Fitting a minibinder to 8-oxo-dGTP diphosphatase

An isoleucine juts from a strand of 8-oxo-dGTP diphosphatase, a Bacteroidota enzyme, toward the first and third helices of a 70-residue minibinder. A prediction model supplies every structure and outcome here, so all are computed rather than measured.

The target: MIDVVAGIIWKDGRILLARRGKQKHLAGKWEFPGGKIELGESAEIALERELKEELSIQTRTEDFFDLNIHHYSSVSIKLQAYNSAYISGEICLSDHDKIEWVEIQDLLKYDFAEADIPLVYKLMQKFGYKDIN

The starting binder: QNLTIEEQLGRANTQFWRKIYKGERPTADELRSGIAVIENVIANGKDQMIIDEAKRLLPIFQAALRRAEQ

In silico complex, binder last:
């Protein structure tokens, strides 16, 4: 099982989404940015480190939002999602080829990686959007 | 490889929302299978945050099952 953290990164009421670049598995799929939690590292520190490495931004990890286990092919991923506040930095992409600041009602317009789909729906449901009813 | 009950919940959760995302409806059999997994996690789970997620999902799956059986 691989421990992974993802950020629901807020700026001016919008959420940051990132599209996976051509060199990555699932190229062209959108995701909430984050990465693996390293040995001895807290989820909060891992998220702030990953966002600085991947996007060159400083963020503040806030409250926990979601924990899910995703069985992906032959491996399980323990995904922890945190609300995160954008602090500073000009976004500089490395492994992603595009970012967008997205309003919650527009999330379903994006082609998400499979592991992120439940998080999208939990987030939309929190803000009163109900797609199955 | 045998999945833990927590991993089974994650599979059921992802499969459910992926179908909704594609504009599809889960079958009644898929929903009954998912509900059984959810109930097993509520009864026998070891991680309280995963148990809480199972409790959140149960009414969602039950409502979907009622619609599928109509």

Each variant is compared with the incumbent, the best design so far. Replaced residues are always the binder's, and the partners they touch are the target's.

Glu6, in the first helix, grazes that isoleucine, the target's Ile69. If E6D were the only difference, would predicted binding stay the same? Yes, roughly, and the incumbent remains. Aspartate brushes Met1 and Ile69, so shortening this marginal side chain probably sacrifices little.

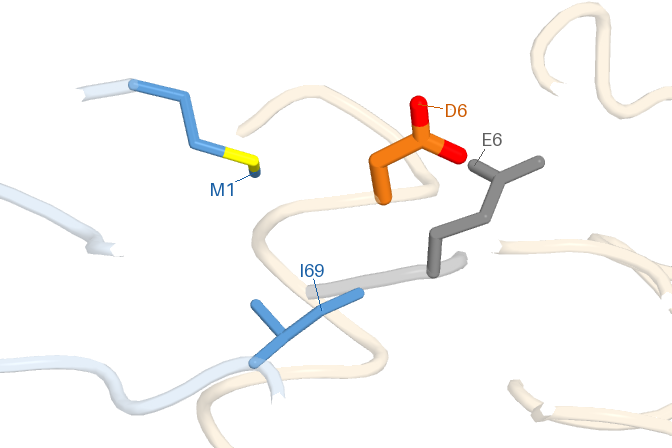
E6D near Met1 and Ile69, with the old side chain gray, the new one orange and target residues blue. Dashes in these pictures mark polar contacts in a single prediction; the text counts only contacts that most of the models share.

Leu3, in the opening loop, rests against His71. How does modelled binding shift, if at all, with L3M? It hardly moves, so leucine stays. Methionine meets the same histidine, and either greasy side chain seems adequate.

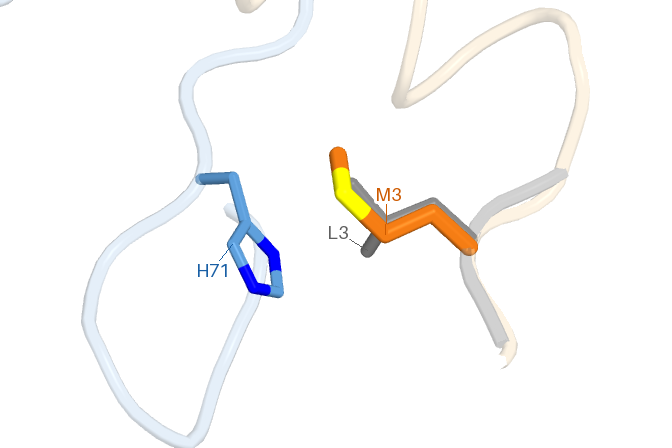
L3M beside the target's His71.

Ile20, in the first helix, lies against Tyr121 and Ile132. What affinity change is expected from I20R? None to speak of, and isoleucine is kept. Arginine still reaches Tyr121 but trades Ile132 for a salt bridge with Asp131, apparently an even exchange.

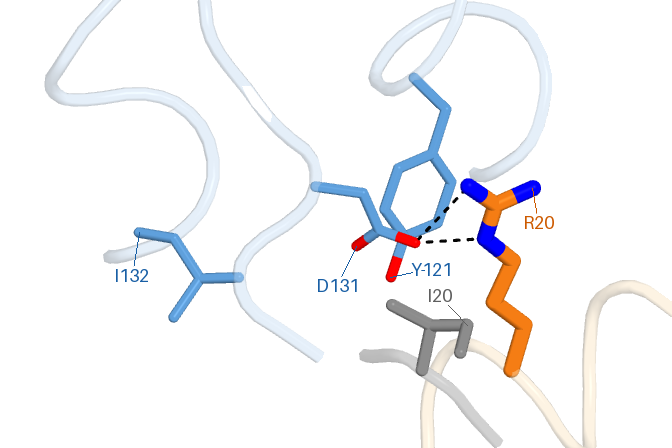
I20R with the target's Tyr121, Asp131 and Ile132.

Gly10, in the first helix, just skims Ile69. Would G10W leave predicted binding unchanged? No, it falls sharply, and the variant is dropped. No reliable arrangement of the complex emerges, plausibly because the large indole cannot fit so near the strand.

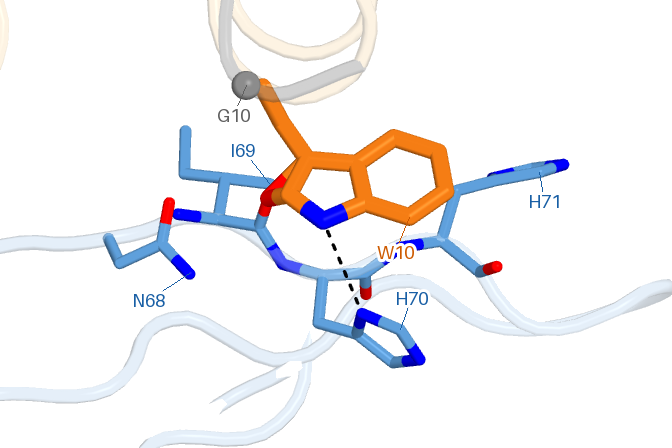
G10W by the target's Asn68, Ile69, His70 and His71.

Trp17, in the first helix, covers Pro118, Tyr121, Gln125 and Ile132. Can you tell how W17F shifts computed binding? It stays about level, so tryptophan remains. Phenylalanine keeps Pro118, Tyr121 and Ile132 and meets Lys122 instead of Gln125, suggesting that a smaller aromatic ring can serve this largely nonpolar patch.

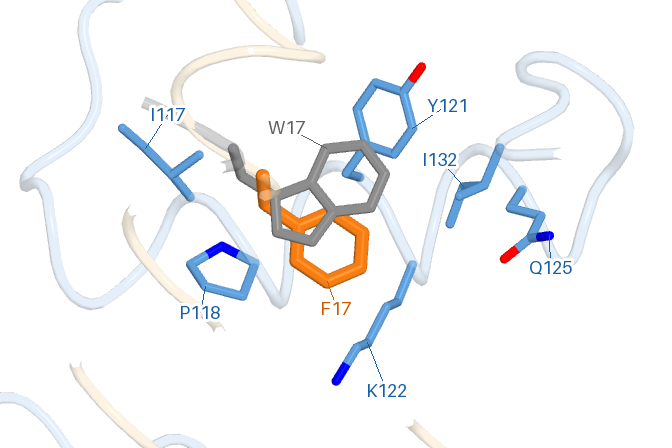
W17F among the target's Pro118, Tyr121, Lys122, Gln125 and Ile132.

Ile60, in the third helix, makes glancing contact with Gln125. What is the expected affinity change for I60D? An increase, and this variant becomes the incumbent. Aspartate only brushes Asn133, which explains little. The benefit may be indirect, since the binder's Leu9 now meets Ile69, its Arg11 meets His71, and its Asn13 hydrogen-bonds to the backbone of Ile69.

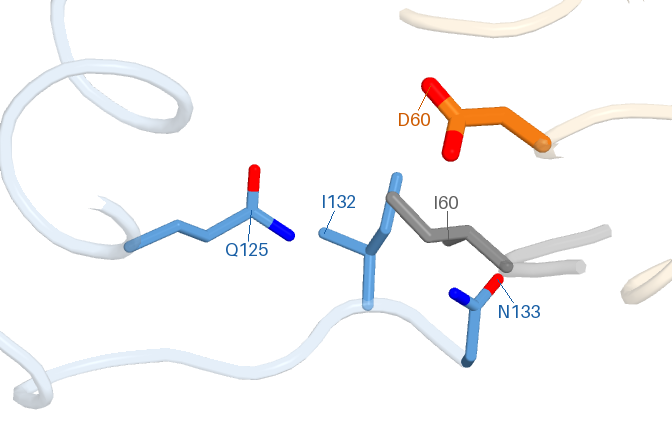
I60D near the target's Gln125, Ile132 and Asn133.

Asn13 also hydrogen-bonds to Asn68. In the third helix, Glu53 touches Leu67 and pairs with Lys122 near the like-charged Asp66, Ala64 has no lasting partner, and Arg67 holds Ile132 and Asn133. Would predicted binding hold with N13Y, E53A, A64G and R67D together? No, it decreases, and all are discarded. Tyrosine bonds to the backbone of Leu67 instead, Ala53 keeps only Leu67, and the binder's Gly64 and Asp67 have no regular partners. The lost polar contacts may matter, but no single replacement can be blamed.

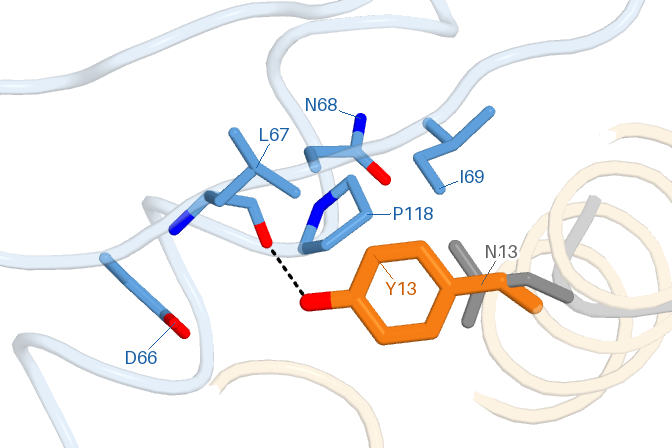
N13Y beside the target's Leu67, Asn68, Ile69 and Pro118.

Leu9 leans on Ile69, Gly10 skims Ile69 and His71, Gln48 in the third helix is unengaged, and Glu53 still meets Leu67 and Lys122. How does modelled binding shift with L9F, G10A, Q48P and E53L? Steeply downward, so the incumbent stands. The complex cannot be placed reliably. Crowding by phenylalanine or helix distortion by proline is conceivable, but the effects cannot be separated.

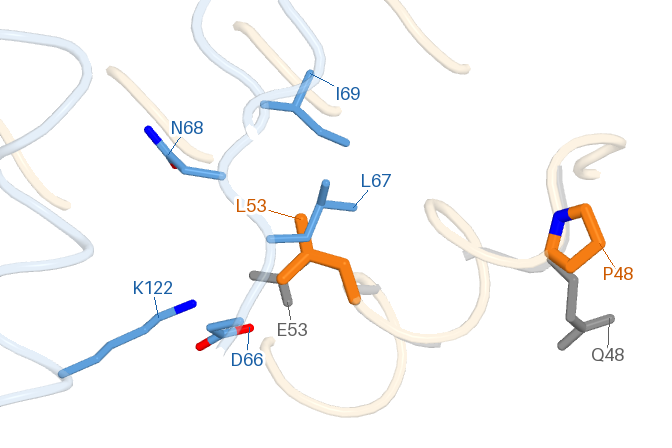
E53L and Q48P, with the variant laid onto the earlier design's pose, near the target's Asp66, Leu67, Ile69 and Lys122.

Thr14, in the first helix, touches His70 and hydrogen-bonds to the backbone of His71. What affinity change is expected for T14S? Essentially none, and threonine stays. Serine keeps both interactions and adds a hydrogen bond to His70, so in this setting the hydroxyl appears sufficient.

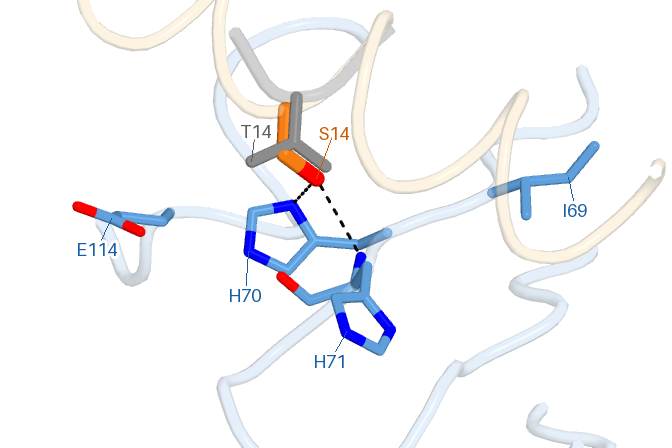
T14S beside the target's His70 and His71.

Gly10 still only skims Ile69 and His71. If G10A were the sole difference, would predicted binding be the same? No, it increases, giving a new incumbent. Alanine nestles against Ile69 and His70, and the binder's Thr14 gains a hydrogen bond to His70. A methyl group probably fills a gap too small for tryptophan while steadying the helix.

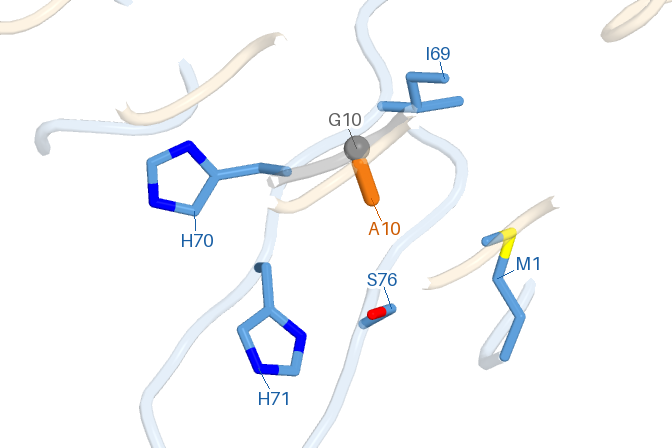
G10A with the target's Ile69, His70 and His71.

With Ala10 present, Thr14 hydrogen-bonds to both His70 and the backbone of His71. How does T14S shift computed binding now? Far downward, and it is set aside. Serine loses both histidines and merely grazes Ile69. The contacts do not reveal why a previously harmless replacement does this, but its effect evidently depends on the surrounding sequence.

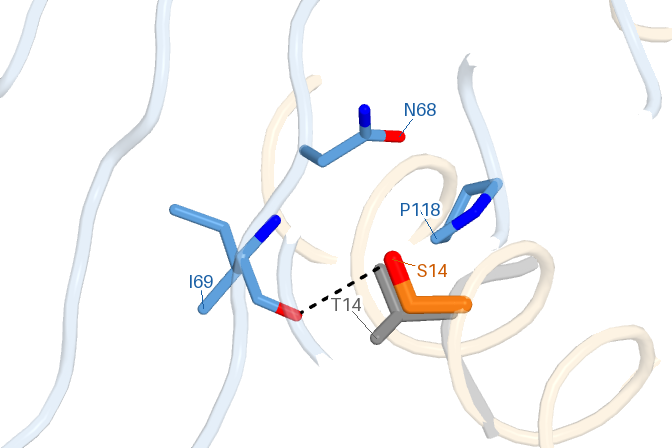
T14S, with the old binder laid onto the new pose, near the target's Asn68, Ile69 and Pro118.

Leu3 now only brushes His71, while Leu9 meets Ile69, Ala10 meets Ile69 and His70, and Arg11 lies along His71. What is the expected affinity change for L3D, L9I, A10Q and R11Y together? A large decrease, so none is retained. No dependable complex appears. Glutamine may overfill position 10, as tryptophan seemed to, though its companions could also be responsible.

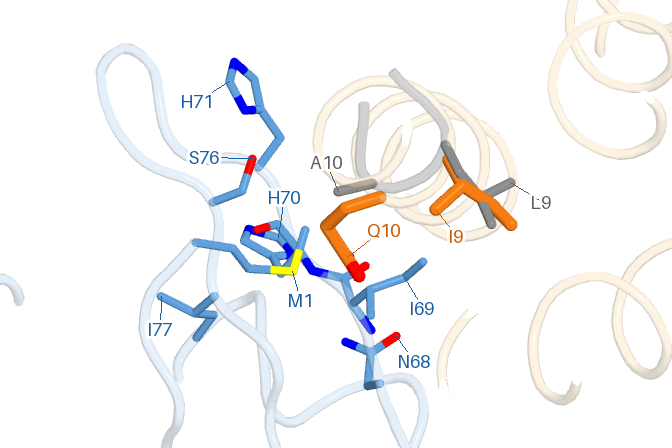
A10Q and L9I, with the variant laid onto the earlier design's pose, near the target's Ile69, His70 and His71.

Ile5, early in the first helix, and Asp60 lack lasting partners. Thr14 holds the histidines, and Glu53 sits by Asp66, Leu67 and Lys122. Would I5P, T14S, E53L and D60L together leave predicted binding unchanged? No, it rises, and all pass into the new incumbent. Pro5 stays clear of the target, Ser14 preserves the histidine bonds, Leu53 spreads over Leu67, Asn68 and Ile69, and Leu60 reaches Ile132. Added nonpolar contact and relief of repulsion from Asp66 may help, but the credit belongs to the group.

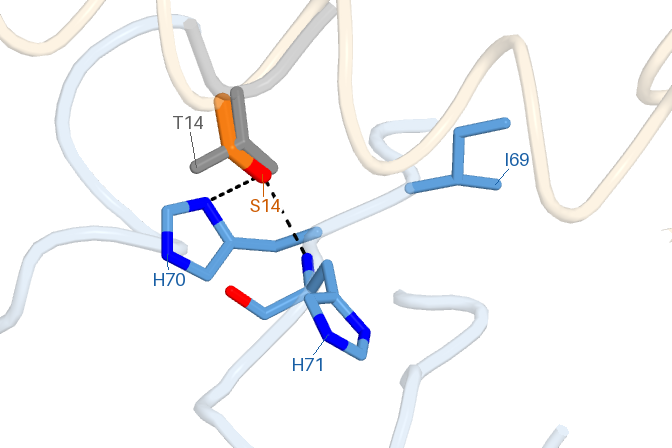
T14S with the target's Ile69, His70 and His71.

Arg18, in the first helix, forms a salt bridge with Glu114. Which way, if any, does R18V move modelled binding? Downward, so arginine stays. Valine touches His70, Glu114 and Ile117, but the binder shifts, and its Arg11 and Asn13 lose hydrogen bonds to His71 and Asn68. The charge pair probably helps hold the helix in place.

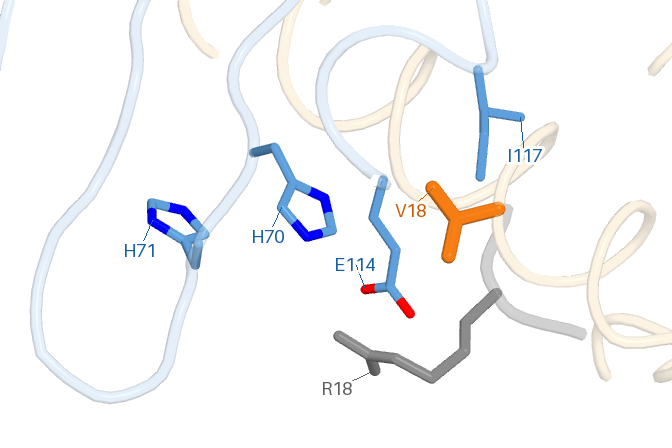
R18V among the target's His70, His71, Glu114 and Ile117.

Trp17 lies over Pro118, Tyr121 and Ile132. What affinity change is expected from W17M? A decrease, and tryptophan is retained. Methionine finds no persistent contact, and the binder's Ile20 loses Tyr121. Since phenylalanine was tolerated earlier, the patch seems to prefer a flat ring to a flexible chain.

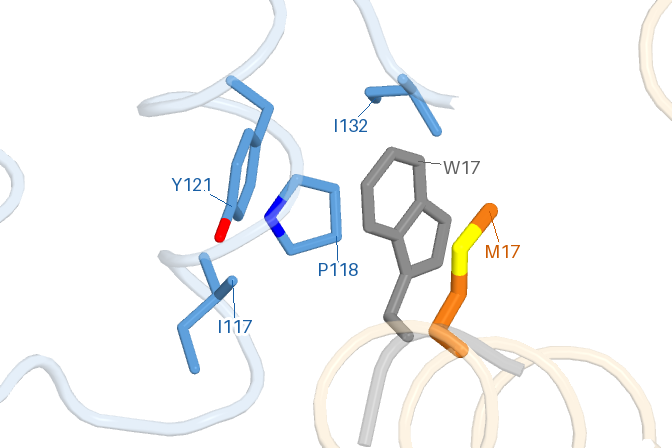
W17M near the target's Pro118, Tyr121 and Ile132.

Leu60 sits against Ile132. With L60S as the only difference, would predicted binding be the same? No, it drops, and leucine stays. Serine loses that contact, and the binder's Tyr21 loses its hydrogen bonds to the backbone of Tyr110 and Phe112. Reaching Ile132 seems useful here, but greasiness alone is no rule, since aspartate earlier outdid an isoleucine that scarcely met the target.

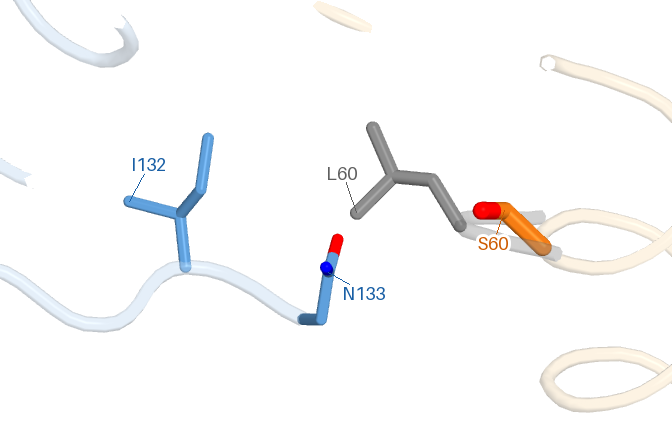
L60S near the target's Ile132 and Asn133.

The best design overall carries I5P, G10A, T14S, E53L and I60L, the last reached by way of aspartate. Its interface is modelled with confidence, and it is predicted to bind far better than the starting binder.

Its sequence: QNLTPEEQLARANSQFWRKIYKGERPTADELRSGIAVIENVIANGKDQMIIDLAKRLLPLFQAALRRAEQ

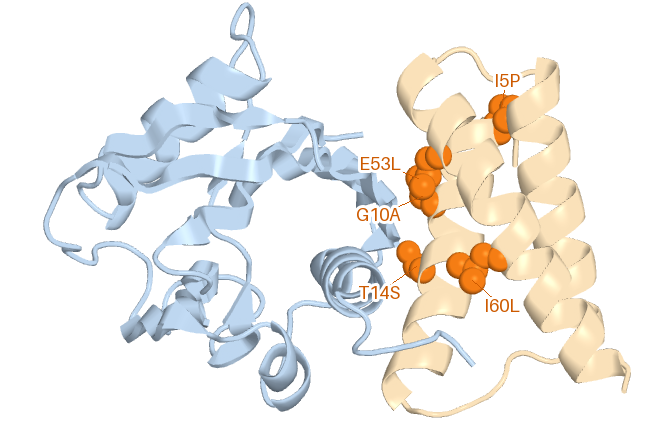
The whole final complex, with the target pale blue, the binder pale orange and side chains that differ from the start as orange spheres.

What does this target want? Along its strand from Leu67 to His71, the predictions favor a close fit, with alanine at binder position 10 and leucines at 9 and 53 around Ile69, though those leucines are never tested alone. Hydrogen bonds to the strand come from the binder's Arg11, Asn13 and a hydroxyl at 14, where serine works only in some sequences.

On the target's Pro118, Tyr121 and Ile132 patch, the predictions favor an aromatic ring at binder position 17, supported by leucine at 60. They also favor arginine at 18, opposite the target's Glu114. The binder's Tyr21, Asp47 and Met49 add contacts but go untested, while its positions 3, 6 and 20 tolerate the replacements tried. The predictions argue against bulk at 10, a flexible chain at 17, giving up the salt bridge at 18 and shrinking Leu60 to serine.